The starting design is a 94-residue minibinder that lies against its target, an antibiotic biosynthesis monooxygenase, mainly through its third helix and the long loop that follows. All structures and binding effects described here are predicted by computation, and none comes from an experiment.

Target sequence: MYIVGISIYVKEEFREAFIKETLENAKNTRQEPLNLRFDVPQSRDDPNKFFLYEVYKNESGMAAHKETAHYKKWRENVAPMMAKPREGIKYTNLFPETEEAFEAK

Starting design: SEAVLEKAADKLKKAFGGDREGLVAFIKRLIRIVIRILRRIKRLIRKSSGATKKRLRKLKARFDIILQALYEVLGDTGEDNDFENEYDMRDDDQ

Modelled complex:
């Protein structure tokens, strides 16, 4: 699996708009054939801090995601909302070990 | 546009021909340059007013997008991002 964790910090005045745009992107992304998971936790201590947890079948799944209309819309619309540049980190899945166990569809 | 930057990033990766260390060093150098430019733009925004401030904010927005694209290229290499706390995208005018 191809796993990406994305740390996001938003400007306070854009928090609600960011949530709206990101939930729309998340719902559309979960319909992509190669997306296994797309979670959007919000920090309990800082409501302007978010973590996107994304799981794709392989690296081609992430590449295909970046070509979608819903990703391009999200990326363009949220760009002025960022308090810091987004940081994406790649991970290897140690647990769970199977694609089926990652699916949240 | 971000689509233009994605094409430029792909072209840049190809130009290094799999030289990951060379690509990483070049991207980190570009990040430092862009952060310096952005810090100067923020100082000018604080000292400006009216139409000049508005134009400088538009210029900053363009460089913020470039910085984001450079972070993504660096992240694709698997290298640590040493710049985590070096730049805040918030305007000083709150």
């Amino acid at each position: 699996m191809y796993i990406v964790g994305i740390s996001i910090y938003v400007k306070e005045e854009f928090r609600e708009a960011f949530i709206k745009e990101t939930l729309e992107n998340a719902k559309n992304t979960r319909q992509e054939p190669l997306n296994l998971r797309f979670d959007v936790p919000q920090s309990r201590d800082d409501p302007n801090k978010f973590f996107l947890y994304e799981v794709y079948k392989n690296e081609s799944g992430m590449a295909a995601h970046k070509e979608t209309a819903h990703y391009k819309k999200w990326r363009e619309n949220v760009a002025p909302m960022m308090a810091k540049p987004r940081e994406g980190i790649k991970y290897t899945n140690l647990f769970p070990e199977t694609e089926e166990a990652f699916e949240a569809k | 546009s971000e689509a233009v930057l994605e094409k430029a990033a792909d072209k840049l990766k190809k130009a290094f021909g799999g030289d990951r260390e060379g690509l990483v060093a070049f991207i980190k150098r570009l990040i430092r340059i862009v952060i310096r430019i952005l810090r100067r733009i923020k100082r000018l925004i604080r000292k400006s007013s009216g139409a000049t401030k508005k134009r400088l904010r538009k210029l900053k927005a363009r460089f913020d997008i470039i910085l984001q694209a450079l972070y993504e290229v660096l992240g694709d290499t698997g290298e640590d991002n040493d710049f985590e706390n070096e730049y805040d995208m918030r305007d000083d005018d709150q």

Target residues are always marked as such, and all others belong to the binder. On helix 3, L67, Q68 and Y71 gather around target P85, and Q68 also hydrogen-bonds to the backbone of target R86. E72 forms salt bridges with target R75 and R86, and D76 pairs with target K90. On helix 1, E2 pairs with target R75, while E6 sits near the like charge of target E67.

In the loop, N81 and the acidic E84 lie by target E87. M89 rests along target M82 to P85, with a backbone hydrogen bond to target A83, and R90 meets target K11 and A83. Each variant is made from and compared with the template, the best design so far.

What happens with Y71→L/E84→L?

Prediction: The pair is harmful. It removes an aromatic ring from target P85 and an acid from beside target E87. Easing that repulsion might be expected to help, but the variant cannot be placed reliably on the target, so the cause is unclear.

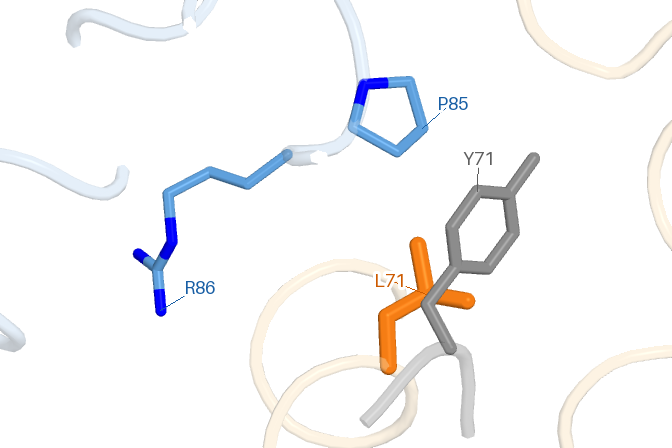
Y71→L near target P85 and R86, with the old side chain gray, the new one orange and target residues blue. Here and below, any dashes link polar atoms that lie close in one sampled model; the text goes by what most predictions agree on, which may be fewer bonds.

How does D76→F/D88→N fare?

Prediction: These changes are harmful. Phenylalanine cannot replace the salt bridge from D76 to target K90, while D88 in the loop only grazes target A83 to begin with. Losing the charge pair is a plausible cause, though the variant has no dependable pose in which to check it.

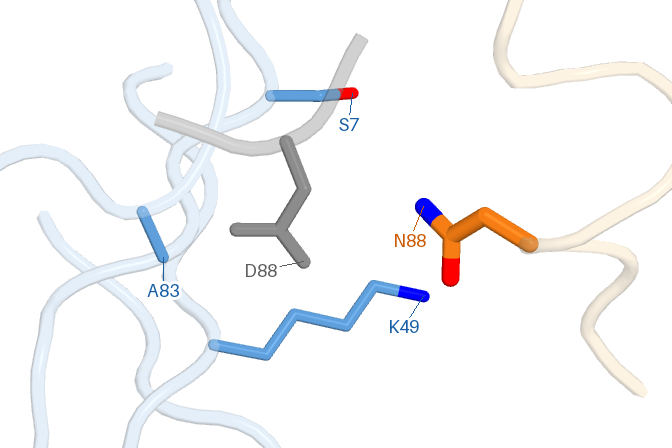
D88→N laid onto the template's pose, with target S7, K49 and A83.

What is the effect of G75→F/D82→S?

Prediction: Together they are very helpful, and this variant becomes the template. G75 on helix 3 scarcely reaches target K90, whereas F75 lies against the strand residues V4, G88, I89 and K90 of the target and makes a backbone hydrogen bond to the last. S82 sits lightly by target E87 and takes an acid out of the loop.

Elsewhere, Q68 moves its hydrogen bond from the backbone of target R86 to that of target A79, E6 pairs with target R75, D76 pairs with target K66, and E84 no longer crowds target E87. Burying the new ring probably matters, but the two changes share the credit.

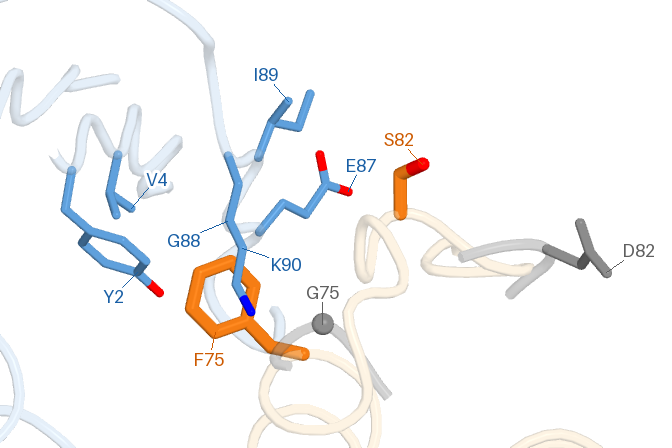
G75→F/D82→S with target Y2, V4 and E87 to K90.

What comes of Q68→F/D80→L?

Prediction: The result is harmful. F68 spreads over target W74, R75, V78, A79, M82 and R86, but cannot make glutamine's hydrogen bond to target A79. In the loop, L80 gives up the contact D80 has with target I89, and both L67 and N85 lose interactions with target P85. The bulky ring may gain its contacts at its neighbours' expense.

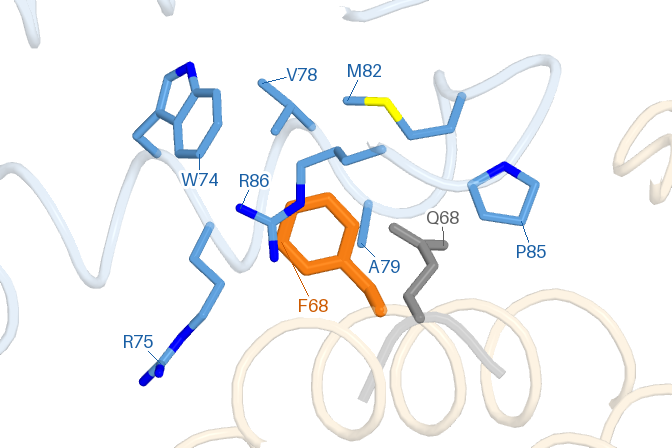
Q68→F with target W74, R75, A79, M82 and R86.

How does N85→K/D88→V compare with the template?

Prediction: It is harmful. N85 ties the loop to target K84, P85 and E87 through packing and hydrogen bonds, while K85 finds no lasting partner. Position 88 brushes target A83 either way, and E72 loses its salt bridge to target R75. The lost asparagine network seems the likelier cause.

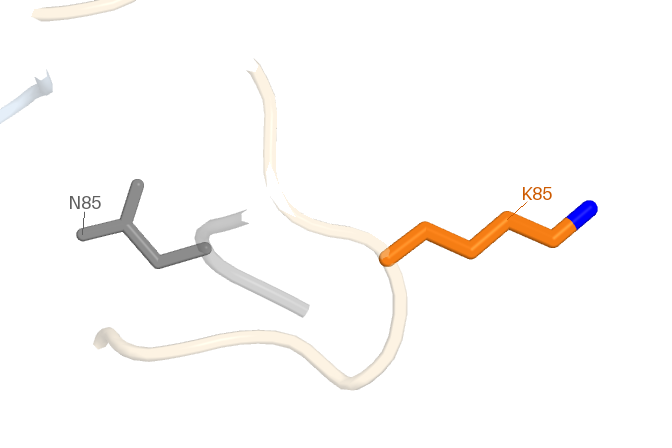
N85→K, with the template laid onto the new pose.

What does D80→W/M89→V do?

Prediction: This combination is very harmful. A large ring replaces the small acid against target I89, and a short, branched valine replaces the methionine lying along target M82 to P85. Either could unseat the loop, but no trustworthy pose emerges to show how.

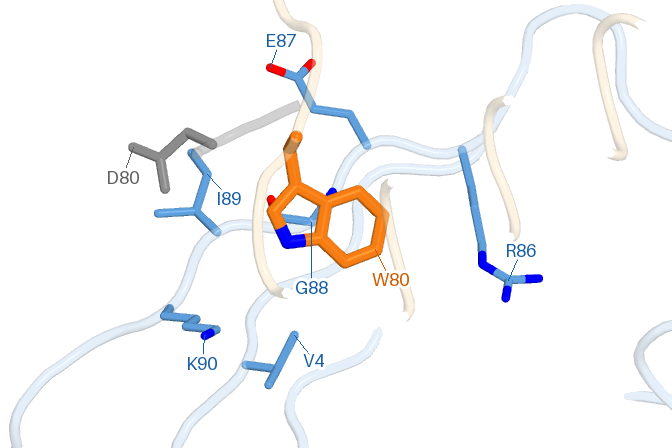
D80→W with target V4 and R86 to K90.

What follows from F75→V/S82→D?

Prediction: The effect is harmful. V75 keeps the backbone hydrogen bond to target K90 but loses the ring's packing across the strands. The restored D82 contacts target I89, while N85 loses its hydrogen bonds to target K84, P85 and E87. Valine is probably too short to stand in for phenylalanine, although the acid may also disturb the loop.

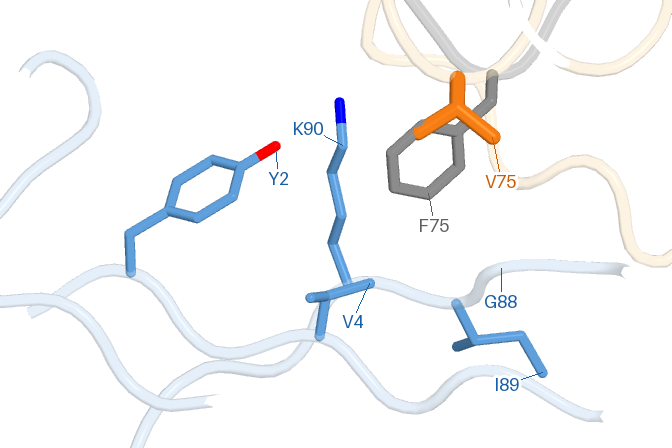
F75→V with target Y2, V4, G88, I89 and K90.

How does E6→D turn out?

Prediction: The change is helpful and is carried into the template. Both acids form a salt bridge from helix 1 to target R75, so the contacts do not explain the gain. Aspartate is shorter and less flexible, and might hold the same pairing at a lower cost.

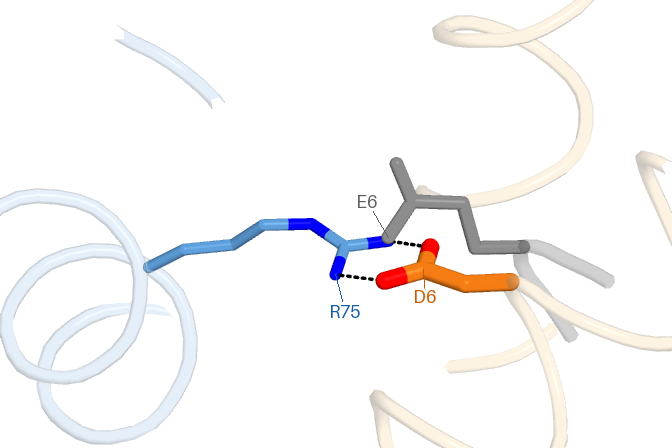
E6→D with target R75.

What about D6→Q/F75→V?

Prediction: The pair is very harmful. Neutral Q6 has only a faint contact with target R75 in place of the salt bridge, and V75 again keeps just its backbone bond to target K90. Weakening separate anchors at once may account for the size of the loss.

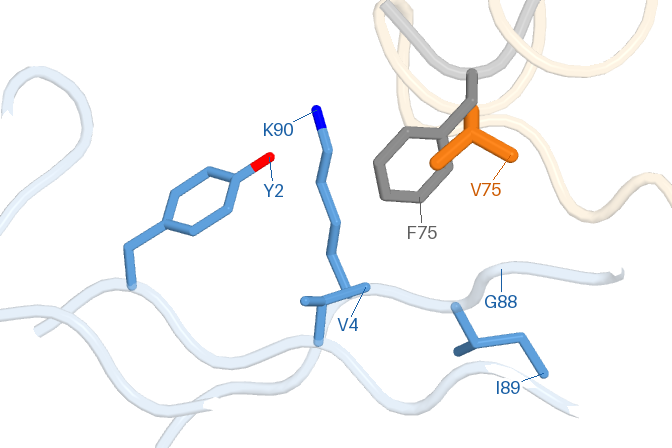
F75→V with target Y2, V4 and G88 to K90.

What happens with M89→G?

Prediction: It is harmful. The backbone hydrogen bond with target A83 survives, but the packing against target A83, K84 and P85 disappears with the side chain. This single change suggests that the loop needs methionine's nonpolar bulk as well as its backbone, and glycine's flexibility may add to the cost.

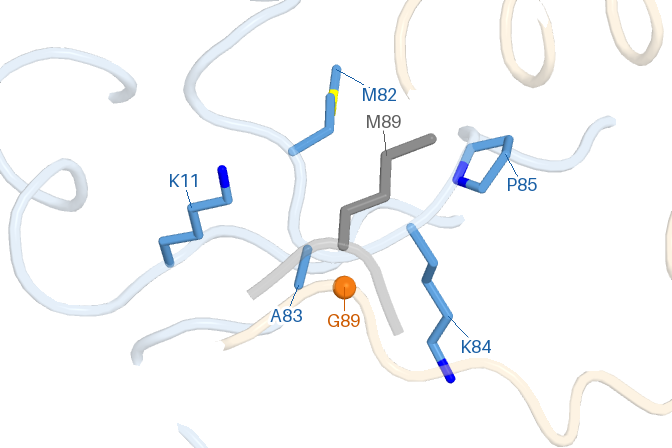
M89→G with target K11 and M82 to P85.

How does D76→K/Y87→F fare?

Prediction: These changes are very harmful, and the variant's placement is uncertain. D76 pairs with target K66 in the template, so lysine would set positive against positive. Y87 only skims target A83 to P85, which makes the charge reversal a stronger suspect than the missing hydroxyl.

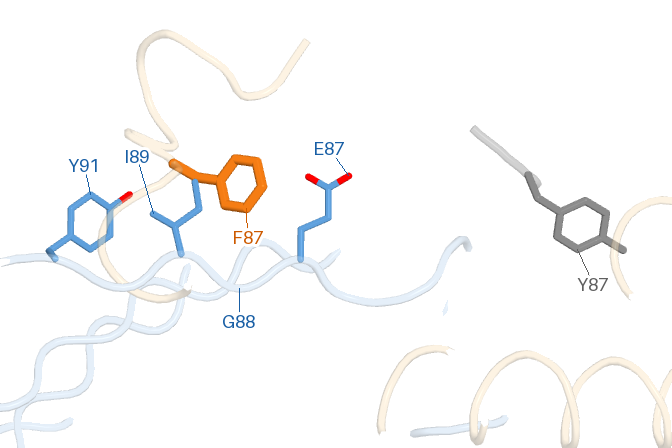
Y87→F laid onto the template's pose, with target E87, G88, I89 and Y91.

What is the effect of Y71→I/F75→S?

Prediction: The combination is harmful. I71 still meets target P85, but Q68 slips off target M82 and P85. S75 adds a side-chain hydrogen bond to target K90 while giving up the ring's packing. New hydrogen bonds also join E72 to target Y71 and E79 to target K90, yet these polar gains apparently cannot replace buried surface.

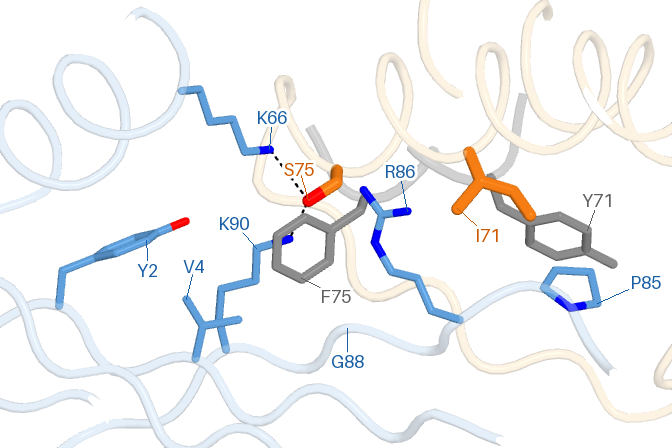
Y71→I/F75→S with target V4, K66, P85, R86, G88 and K90.

What does Q68→E do?

Prediction: This change is very harmful. Q68 rests against target A79, M82 and P85 and hydrogen-bonds to the backbone of target A79. E68 keeps target P85 but turns to target R86, forming a salt bridge and a bond to its backbone. Glutamate has nearly the same shape but cannot donate a hydrogen bond to a carbonyl, so the amide seems to matter more here than an added charge pair.

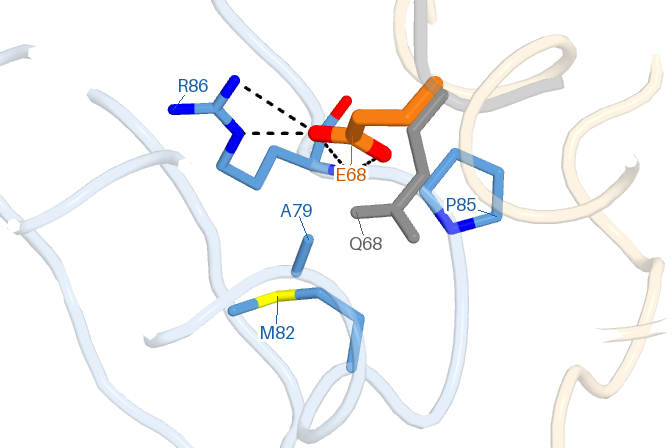
Q68→E with target A79, M82, P85 and R86.

What comes of I65→N/Y71→L?

Prediction: The outcome is very harmful. Direct contacts explain little, since position 65 on helix 3 still grazes target A79 and L71 still meets target P85. However, Q68 loses its packing with target A79 and M82, as does E2 with target R75. The changed residues may help hold those neighbours in place.

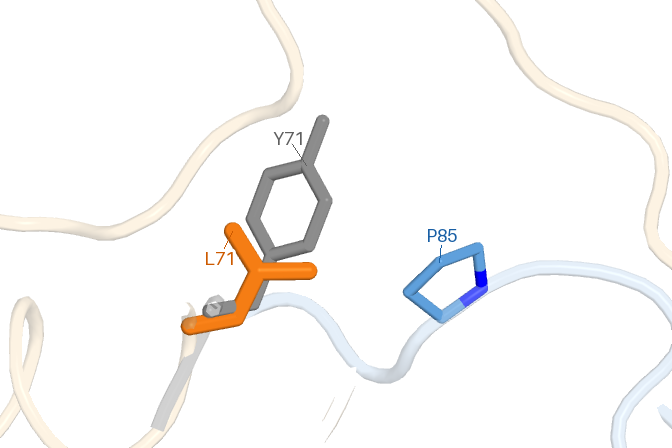
Y71→L with target P85.

How does F75→Y/R90→W turn out?

Prediction: Together they are very harmful. Y75 lies against target R86 and G88, leaving target V4, I89 and K90 and losing the backbone hydrogen bond. Its hydroxyl may fit poorly where phenylalanine sits. W90 also leaves target K11 to lie along target A83 to P85, so either change could be responsible.

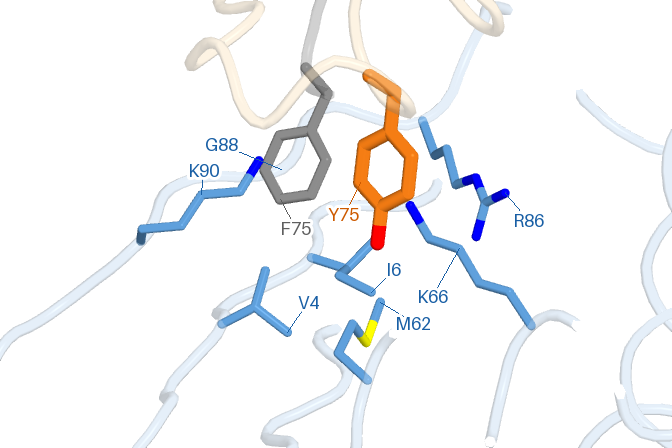
F75→Y with target V4, I6, M62, K66, R86, G88 and K90.

What follows from D6→H/L67→P?

Prediction: The pair is harmful. H6 touches and hydrogen-bonds to target R75 but lacks the salt bridge. P67 keeps little of leucine's contact with target P85, and R90 leaves target K11. Proline, which has no backbone NH, may also distort helix 3.

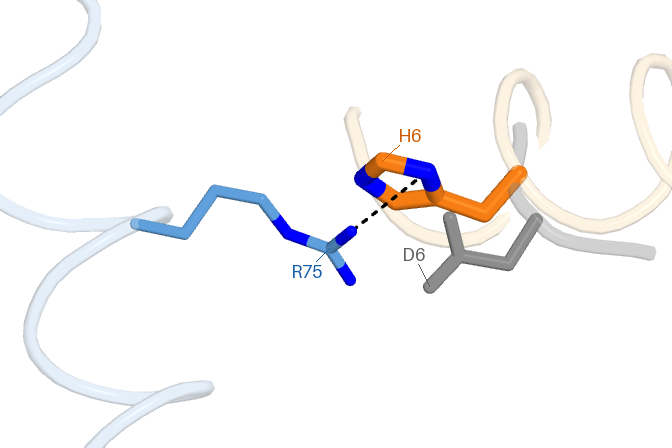
D6→H with target R75.

What about G78→D/N81→Q?

Prediction: These loop changes are harmless but bring no clear gain, so the template stays. D78 forms a salt bridge with target K90 while approaching the like charge of target E59. Q81 loses asparagine's contact with target E87 and its hydrogen bond to the backbone of target G88. The gains and losses may cancel.

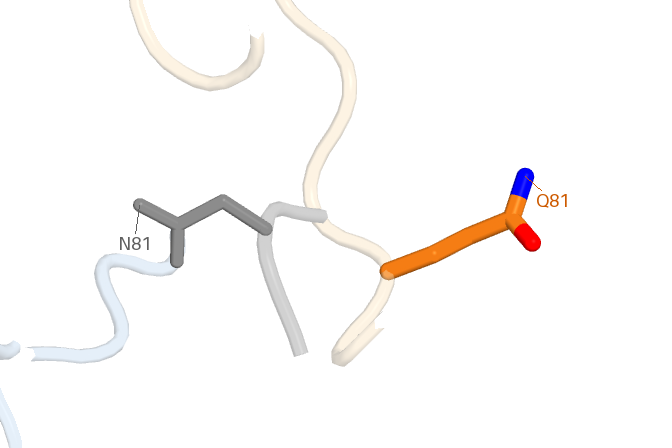
N81→Q, with the template laid onto the new pose.

How does E2→F/I65→M fare?

Prediction: The pair is helpful, and both changes enter the template. F2 gives up the salt bridge to target R75 but still lies against target R75 and E76, extends to target A79 and adds a backbone hydrogen bond to target E76. M65 brushes target E76 instead of target A79. Broader packing by the ring is a likely reason, though neither change is tested alone.

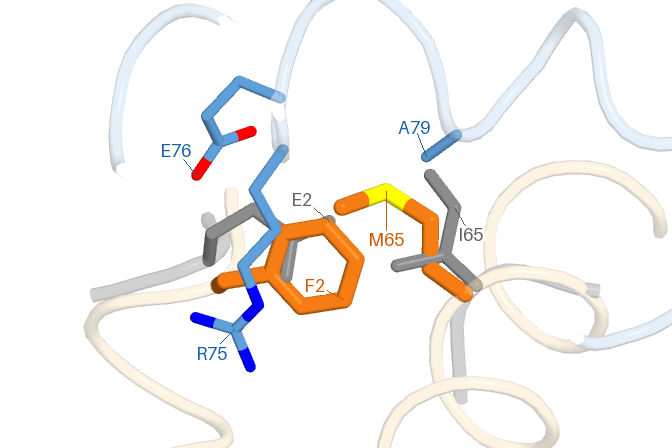
E2→F/I65→M with target R75, E76 and A79.

This last variant is the best overall. It carries E2→F/E6→D/I65→M/G75→F/D82→S, a set predicted to be very helpful relative to the start, and its interface is modelled with confidence.

Final design: SFAVLDKAADKLKKAFGGDREGLVAFIKRLIRIVIRILRRIKRLIRKSSGATKKRLRKLKARFDMILQALYEVLFDTGEDNSFENEYDMRDDDQ

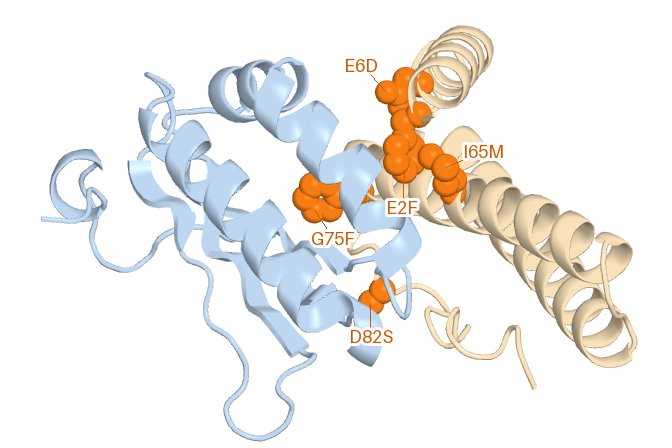
The final complex, with the target pale blue, the binder pale orange and side chains that differ from the start as orange spheres.

Against this target, the predictions favor a helix 3 with phenylalanine at 75 to cover target V4 and G88 to K90, and glutamine at 68 to bond to the backbone of target A79. L67 and Y71 supply nonpolar surface around target P85. Acids at 6, 72 and 76 match target R75, R86 and K66, with aspartate preferred at 6. Phenylalanine at 2, tested alongside methionine at 65, suits the target helix from R75 to A79. In the loop, the favored residues are a hydrogen-bonding asparagine at 85 and a long, nonpolar methionine at 89.

Single changes argue against an acid at 68 or glycine at 89. Paired changes, less conclusively, argue against valine, serine or tyrosine at 75, aliphatic residues at 71, lysine at 76 or 85, proline at 67 and loss of the acid at 6. A new contact is not enough by itself: the predictions generally favor one only when the existing anchors stay in place.